Q: The target is a STAS domain-containing protein from Vibrio, with the sequence: MNIKIEFAYLVDHVGVEEAETLLTWMESTPGSSVNLKHCKHVHSAVLQALMYEKPRVTVLPNDPELKQWLSAANIIGKGESSHV
The starting nanobody is: EVQLLESGGGLVQAGDSLRLSCAASGRTSSIRIMGWFRQAPGKEREFVAAIIWIDDPTYYADSVKGRFTISRDNAKNTVYLQMNSLKPEDTAIYYCAASSRSIIANYLPSGLYNYWGQGTQVTVSS

Modelled complex:
């Protein structure tokens, strides 16, 4: 029954209006994970929610500046792909 | 202000196939996910399938995996649900839904979809 993995995509520019929803979802979803492949920017409130909950990141963002921000905030590890 | 219009519902026999269509109009460039829900009498609305507009990953409820296929035609802003090997328990009103939110989940609670169609009845007789 509960064989689905609960995760969310953050897409494009994730504005302040999404911060409460994201935080509530992560708090209510044990083992929550996020896919950032198509994420270009997060509002500071969204960043704070990610810093607080530290969900598993299944796919890193393609955007290099966002990767830098998320690494500095300890949301993703420094171990990005070494193939690049 | 996205409008969704379902079509393709009807009465079929168990084992038959049916294809539902959902056409989106209006500010369709804001759509990030479209999906199908269904509601049988006396039951809660349940997730059926979804397709994410970017890269077209698809997700299905366990009860329909292997039998239903969601697909889209981006040129027409239309999503399809191909339903094969239909069973009496597939009988329900099928709703098309879409979200323009920047948060998209593989299972999105119905409250996170901000656009809904009026529904189309699918009845599967034994």
């Amino acid at each position: 029954m509960n064989i689905k993995i609960e995760f969310a995509y953050l897409v494009d520019h994730v504005g302040v209006e999404e911060a409460e929803t994201l935080l509530t979802w992560m708090e209510s979803t044990p083992g929550s994970s996020v896919n950032l492949k198509h994420c270009k920017h997060v509002h500071s409130a969204v960043l704070q929610a990610l810093m607080y909950e530290k969900p598993r990141v299944t796919v890193l963002p393609n955007d290099p500046e966002l990767k830098q921000w998320l690494s500095a905030a300890n949301i993703i590890g420094k171990g990005e792909s070494s193939h690049v | 202000e996205v409008q969704l219009l379902e079509s393709g519902g009807g009465l079929v026999q168990a084992g038959d196939s049916l294809r539902l269509s959902c056409a989106a109009s209006g500010r369709t460039s804001s759509i990030r996910i479209m999906g199908w829900f269904r509601q049988a009498p006396g039951k809660e609305r349940e997730f059926v399938a979804a397709i994410i507009w970017i890269d077209d990953p698809t997700y299905y409820a366990d009860s329909v995996k292997g039998r239903f296929t969601i697909s889209r035609d981006n040129a027409k802003n239309t999503v399809y649900l191909q339903m094969n090997s239909l069973k009496p328990e597939d009988t329900a009103i099928y709703y098309c839904a879409a979200s323009s939110r920047s948060i998209i989940a593989n299972y999105l609670p119905s409250g996170l979809y901000n656009y809904w169609g009026q529904g189309t009845q699918v009845t599967v007789s034994s």

A: Every structure and binding outcome here is a prediction, with no measured affinity behind it.

Q: Numbering sequentially along each chain, describe how a variant with R101K, S102T and Y107K in CDR3 binds compared with the starting baseline. Arg101 salt-bridges the target's Glu18 and hydrogen-bonds to Thr21, Ser102 bonds to Val11 and Glu18, and Tyr107 grazes Glu6.

A: It is predicted to bind more weakly, so the baseline stays. Thr102 keeps the serine's bonds and Lys107 gains a salt bridge to the target's Glu6, but Lys101 hardly reaches Glu18. That loss may outweigh the gain, though the edits cannot be separated.

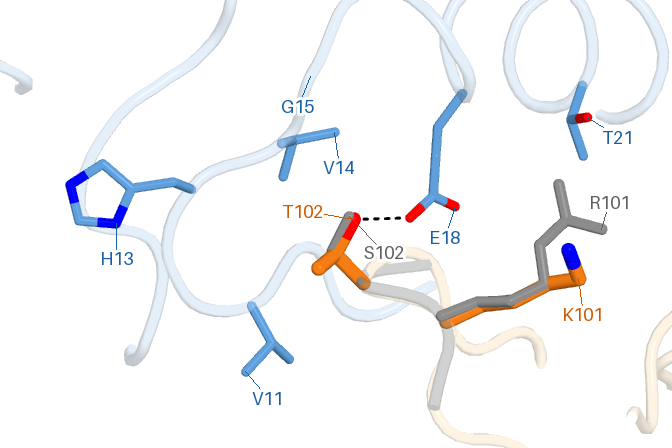
S102T and R101K near the target's Val11, Glu18 and Thr21, with old side chains gray, new ones orange and target residues blue. Throughout, dashed lines are the polar contacts of just the one model drawn; a bond that most other predictions lack is treated as absent in the text.

Q: If the baseline acquires Y59I, S102Y and Y107H, which way does binding move? Tyr59 in CDR2 rests on the target's Phe7 and hydrogen-bonds to Tyr9, Ser102 nestles against Val11, Val14 and Glu18, and Tyr107 brushes Glu6.

A: Downward, the prediction says, and the variant is dropped. No reliable pose emerges, so I can only suggest that tyrosine is too bulky for the serine's niche.

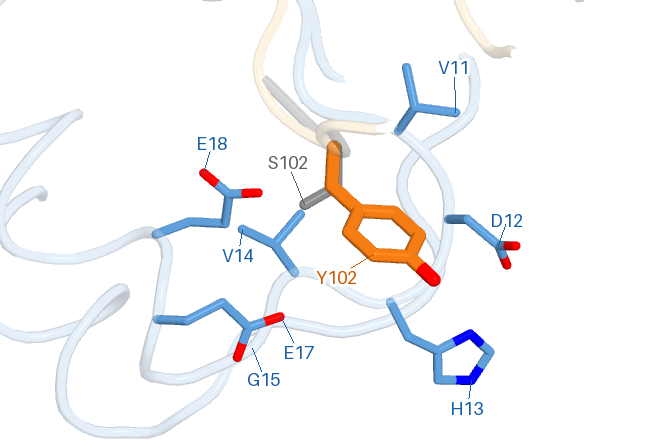
S102Y beside the target's Val11, Val14 and Glu18.

Q: How does L108N alter recognition? Leu108 in CDR3 has no lasting contact with the target.

A: Predicted recognition is about the same, and the baseline stands. Asn108 finds no steady partner either, which probably explains the indifference, although the binder's Ala105 loses contact with the target's Ala8.

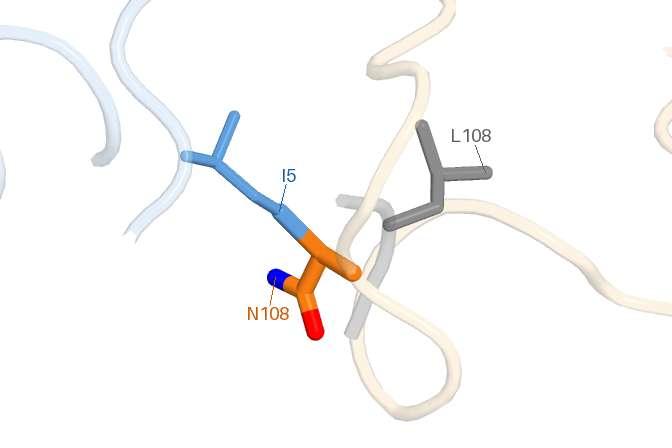
L108N near the target's Ile5.

Q: How does a variant with D55N, I104V and N106Q compare? Asp55 in CDR2 salt-bridges the target's Lys37 and bonds to His38, Ile104 pairs backbones with Tyr9, and Asn106 bonds to the backbone at Ile5 and Phe7.

A: It is expected to bind much as the baseline does, and is not kept. Val104 preserves the backbone pairing, while Asn55 and Gln106 only skim the target. The lost bonds may be dispensable, or offset by new contacts such as the binder's Ile54 meeting the target's Val11.

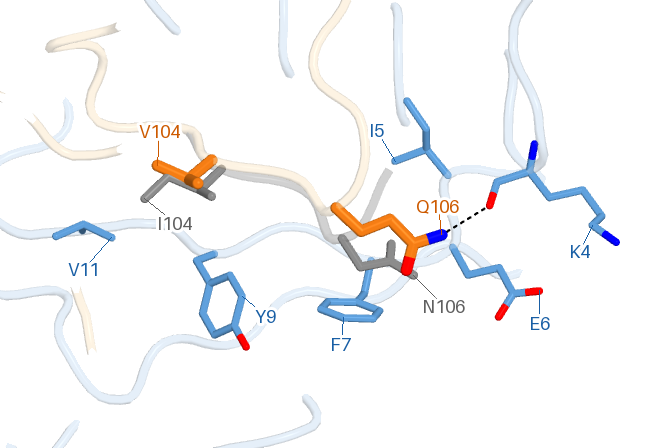
N106Q and I104V along the target's Ile5, Phe7 and Tyr9.

Q: Suppose the baseline takes D55G, P57K and R101Q. Asp55 and Arg101 form salt bridges with the target's Lys37 and Glu18, and Pro57 grazes Tyr9. Where does binding go?

A: Sharply downward in the prediction, so the baseline remains. There is no trustworthy pose to inspect. Removing both salt bridges while loosening CDR2, by adding glycine and losing proline, may be too much at once.

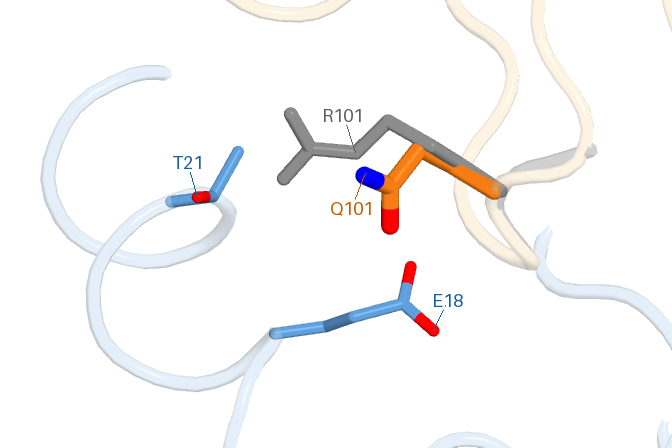
R101Q beside the target's Glu18 and Thr21.

Q: What do W53F, I54V and Y107F do to recognition? In CDR2, Trp53 has no steady contact and Ile54 lies against the target's His38, while Tyr107 in CDR3 brushes Glu6.

A: Predicted recognition improves, and this becomes the baseline. Phe53 still has no partner, but Val54 fits against the target's Tyr9, Val11 and His38. Phe107 settles on Ile5 and Phe7, and the binder's Leu108 also reaches Ile5. Wider hydrophobic contact is the likely gain, with no single edit isolated.

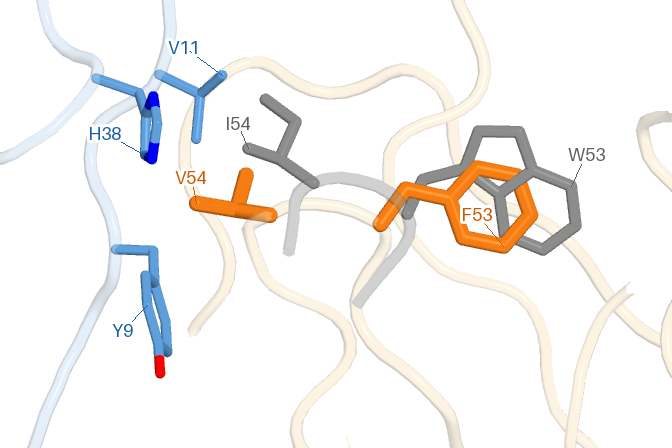
I54V and W53F near the target's Tyr9, Val11 and His38.

Q: Describe binding with V54Y, D55S and P57W. Val54 touches the target's Tyr9, Val11 and His38, Asp55 holds Lys37 and His38, and Pro57 skims Tyr9.

A: Modelled binding is weaker than the baseline's, so these are discarded. Tyr54 bonds to the target's Asp12, Ser55 bonds to Tyr9, and Trp57 meets Phe7. These additions may not repay the lost Lys37 salt bridge and the valine's fit against Tyr9.

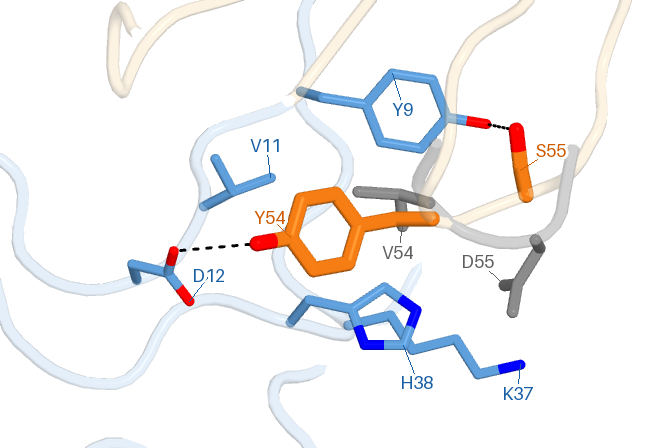
V54Y and D55S among the target's Tyr9, Asp12, Lys37 and His38.

Q: Which way would R32Y move binding? Arg32 in CDR1 leans on the target's Val11 and salt-bridges Asp12.

A: Strongly upward, by the prediction, giving a new baseline. Tyr32 covers the target's Val11, Asp12 and His38 and hydrogen-bonds to Asp12, while the binder's Val54 shifts from Val11 to Lys37. This lone edit suggests that a broad, rigid ring suits the patch better than a flexible charged chain.

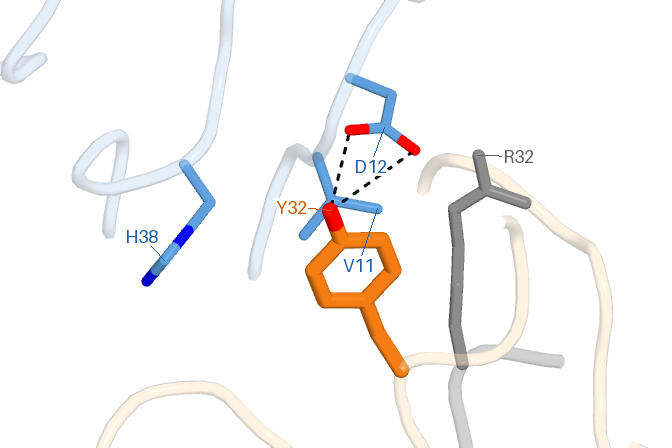
R32Y against the target's Val11, Asp12 and His38.

Q: How do Y32K, L108Y and P109R alter recognition? Tyr32 covers the target's Val11, Asp12 and His38, Leu108 now lies on Met1, Ile3 and Ile5, and Pro109 grazes Met1.

A: Recognition is predicted to worsen, and the baseline holds. Lys32 salt-bridges the target's Asp12 but misses His38, Tyr108 keeps only Ile5, and Arg109 has no steady partner. The binder's Arg101 also loses its salt bridge. Charge at position 32 seems not to compensate for these losses.

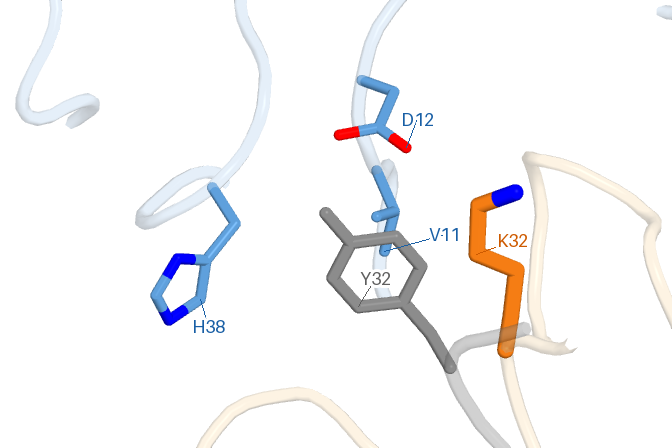
Y32K beside the target's Val11, Asp12 and His38.

Q: How does Y32K with P57S and R101S compare? Tyr32 covers that same patch, Pro57 brushes the target's Tyr9, and Arg101 salt-bridges Glu18.

A: It is predicted to bind far more weakly, and is set aside. Ser57 and Ser101 hydrogen-bond to the target's Tyr9 and Glu18, but Lys32 retains only Val11, and the binder's Asp55 loses its bridge to Lys37. Losing the ring at position 32 is a plausible cause, though the others may contribute.

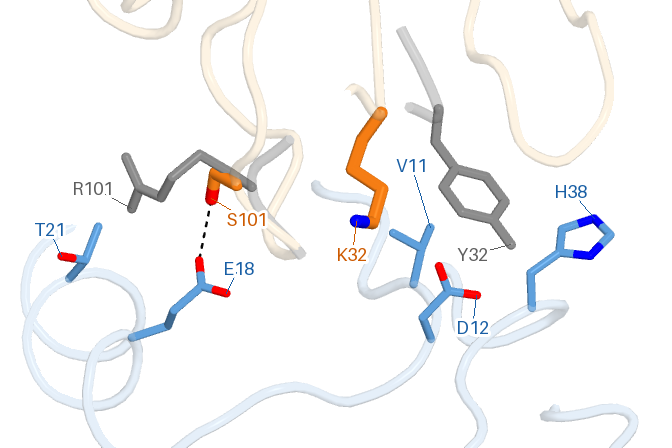
Y32K and R101S with the target's Val11, Asp12, Glu18 and His38.

Q: Imagine the baseline with I103R, F107M and L108V. Ile103 sits among the target's Leu10, Val14, Glu18 and Leu22, Phe107 on Ile5 and Phe7, and Leu108 on Met1, Ile3 and Ile5. Where does binding move?

A: Steeply downward in the prediction, leaving the baseline in place. No dependable pose appears. Arginine probably fits badly in the largely hydrophobic site between the target's strand and helix, and the other edits may reduce packing too.

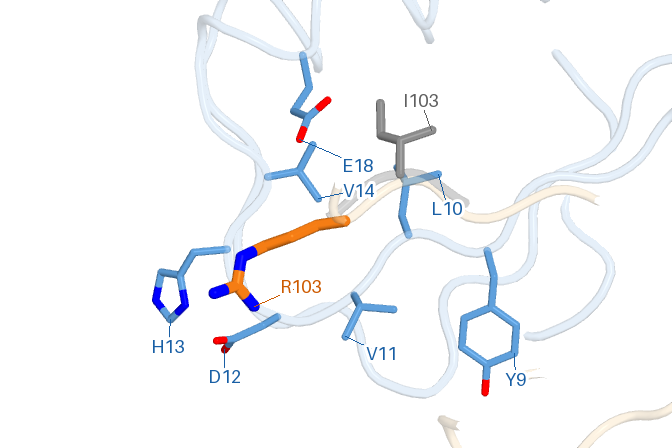
I103R near the target's Leu10, Val14 and Glu18.

Q: What happens to recognition with I52Y, P57N and L108Y? In CDR2, Ile52 rests on the target's Tyr9 and Pro57 skims it, while Leu108 touches Met1, Ile3 and Ile5.

A: Predicted recognition worsens greatly, so none is kept. Tyr52 reaches the target's Phe7 and Tyr9, and Asn57 still skims Tyr9, but Tyr108 only grazes Ile3. The binder's Asp55 loses its salt bridge and Phe107 leaves Phe7, suggesting that the added bulk displaces useful neighbours.

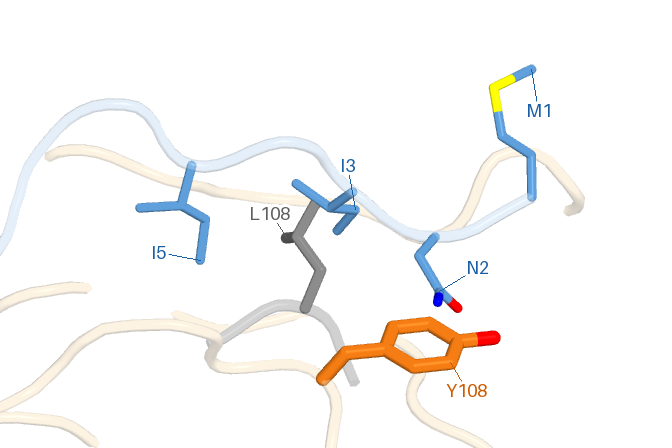
L108Y by the target's Met1, Ile3 and Ile5.

Q: Describe binding with R101S, L108N and P109E. Arg101 salt-bridges the target's Glu18, Leu108 covers Met1, Ile3 and Ile5, and Pro109 brushes Met1.

A: It is predicted to bind more tightly and becomes the baseline. Ser101 hydrogen-bonds to the target's Glu18, Asn108 bonds to the Ile3 backbone while touching Ile5, and Glu109 has no steady contact. The binder's Ile104 gains Val11, though Tyr32 loses its bond to Asp12. L108N alone was neutral earlier, so any benefit from it probably depends on its surroundings.

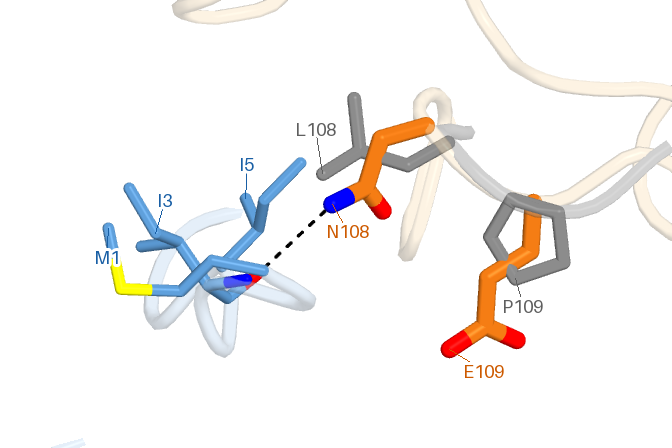
L108N and P109E near the target's Met1, Ile3 and Ile5.

Q: Which direction would I104T take binding? Ile104 pairs backbones with the target's Tyr9 and packs against Tyr9 and Val11.

A: Downward, as modelled, so isoleucine stays. Thr104 keeps the pairing and adds a hydrogen bond to the target's Tyr9 backbone, but loses Val11. Since valine was tolerated earlier alongside other edits, the position seems to prefer a nonpolar side chain to an extra bond.

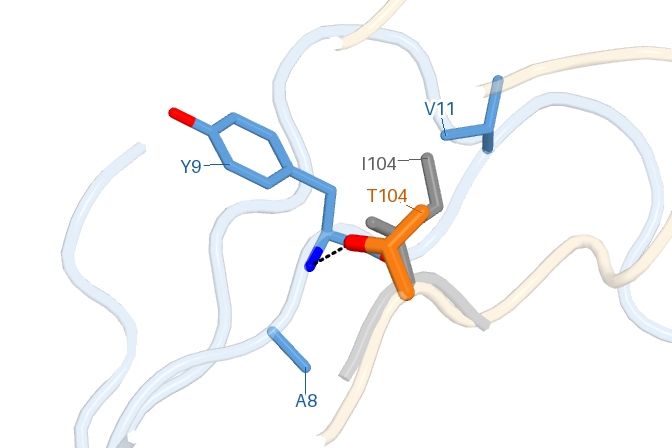
I104T against the target's Ala8, Tyr9 and Val11.

Q: How do Y32M, V54D and A105F alter recognition? Tyr32 lies on the target's Val11 and Asp12, Val54 on Tyr9, Lys37 and His38, and Ala105 on Trp25.

A: Recognition is expected to worsen, and the baseline is retained. Met32 touches the target's Val11 and His38, Asp54 salt-bridges Lys37 and bonds to Tyr9 and His38, and Phe105 spreads over Ala8, Thr21 and Trp25. These richer contacts do not explain the decline. Losing the ring at position 32 or burying a charge at 54 might.

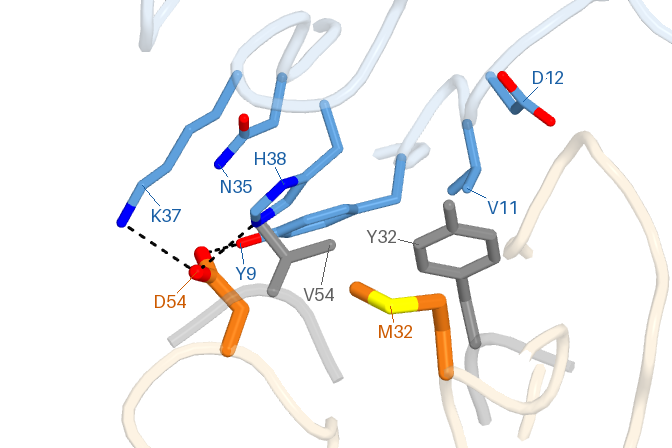
V54D and Y32M among the target's Tyr9, Val11, Lys37 and His38.

Q: How does a variant with D55R, S102D and N106P compare? Asp55 salt-bridges the target's Lys37, Ser102 fits against Val11, Val14 and Glu18, and Asn106 now only grazes Ile5 and Trp25.

A: Predicted binding is far weaker, with no credible pose, so the baseline stays. Arg55 would face the target's Lys37 and Asp102 its Glu18, both likely repulsions, while proline could distort CDR3.

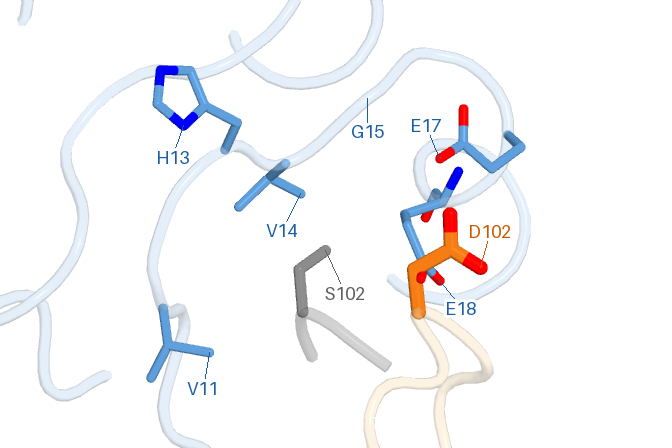
S102D near the target's Val14, Glu17 and Glu18, with the variant laid onto the baseline's pose.

Q: If the baseline acquires Y32N, D55W and Y59I, where does binding go? Tyr32 covers the target's Val11 and Asp12, Asp55 holds Lys37, and Tyr59 rests on Phe7 and bonds to Tyr9.

A: Far downward in the prediction, and the variant is dropped. Asn32 keeps only the target's Val11, Trp55 lies on Tyr9, Val11 and His38 without the salt bridge, and Ile59 loses steady contact. The tryptophan apparently cannot replace two tyrosines and a charge pair.

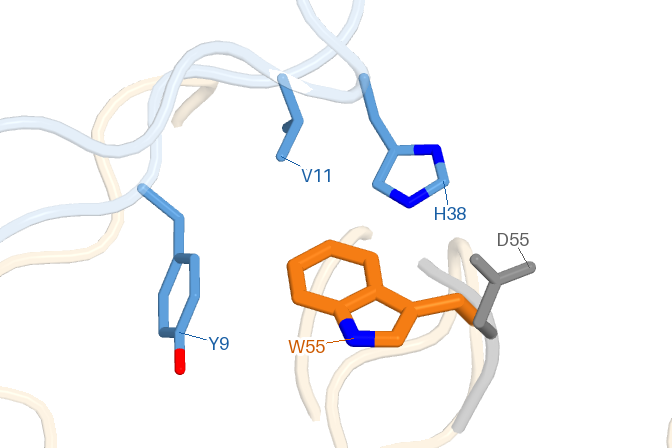
D55W near the target's Tyr9, Val11 and His38, with the baseline binder laid onto the variant's pose.

Q: Which design is best overall?

A: The one carrying R32Y, W53F, I54V, R101S, Y107F, L108N and P109E, predicted to bind far better than the start, with a confidently modelled interface: EVQLLESGGGLVQAGDSLRLSCAASGRTSSIYIMGWFRQAPGKEREFVAAIIFVDDPTYYADSVKGRFTISRDNAKNTVYLQMNSLKPEDTAIYYCAASSSSIIANFNESGLYNYWGQGTQVTVSS

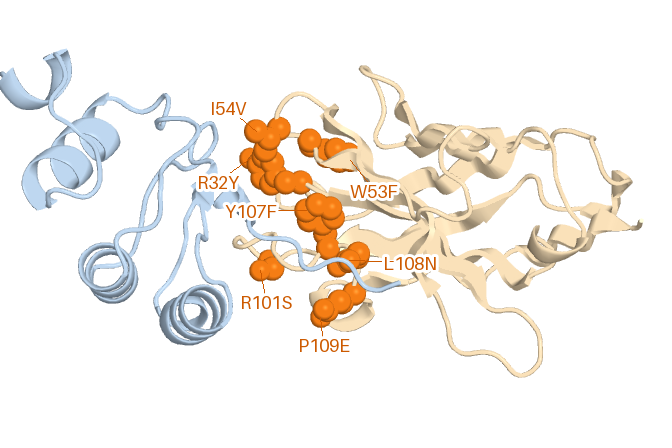
The whole final complex, with the target pale blue, the binder pale orange and side chains that differ from the start as orange spheres.

Q: What does this target want from a binder?

A: The predictions favor a CDR3 that pairs backbones with the target's Tyr9 and Val11, through binder positions 104 and 102. They favor a small, uncharged residue at 102, and nonpolar ones at 103 for the target's Leu10, Val14 and Leu22, at 104 for Tyr9 and Val11, and at 107 for Ile5 and Phe7. Small polar residues can serve at 101 and 108, bonding to the target's Glu18 and Ile3 backbone.

Outside CDR3, the clearest preference is tyrosine at 32, over the target's Val11 and Asp12. The favored CDR2 has compact hydrophobic residues at 52 and 54 against Tyr9, aspartate at 55 facing Lys37, and tyrosine at 59 on Phe7.

The predictions disfavor threonine at 104 and, on evidence from combined edits, losing the ring at 32 or 59, bulk at 52, 102 or 108, charge at 103, and like charges facing the target's Lys37 or Glu18. Extra hydrogen bonds or salt bridges seldom appear to repay lost packing.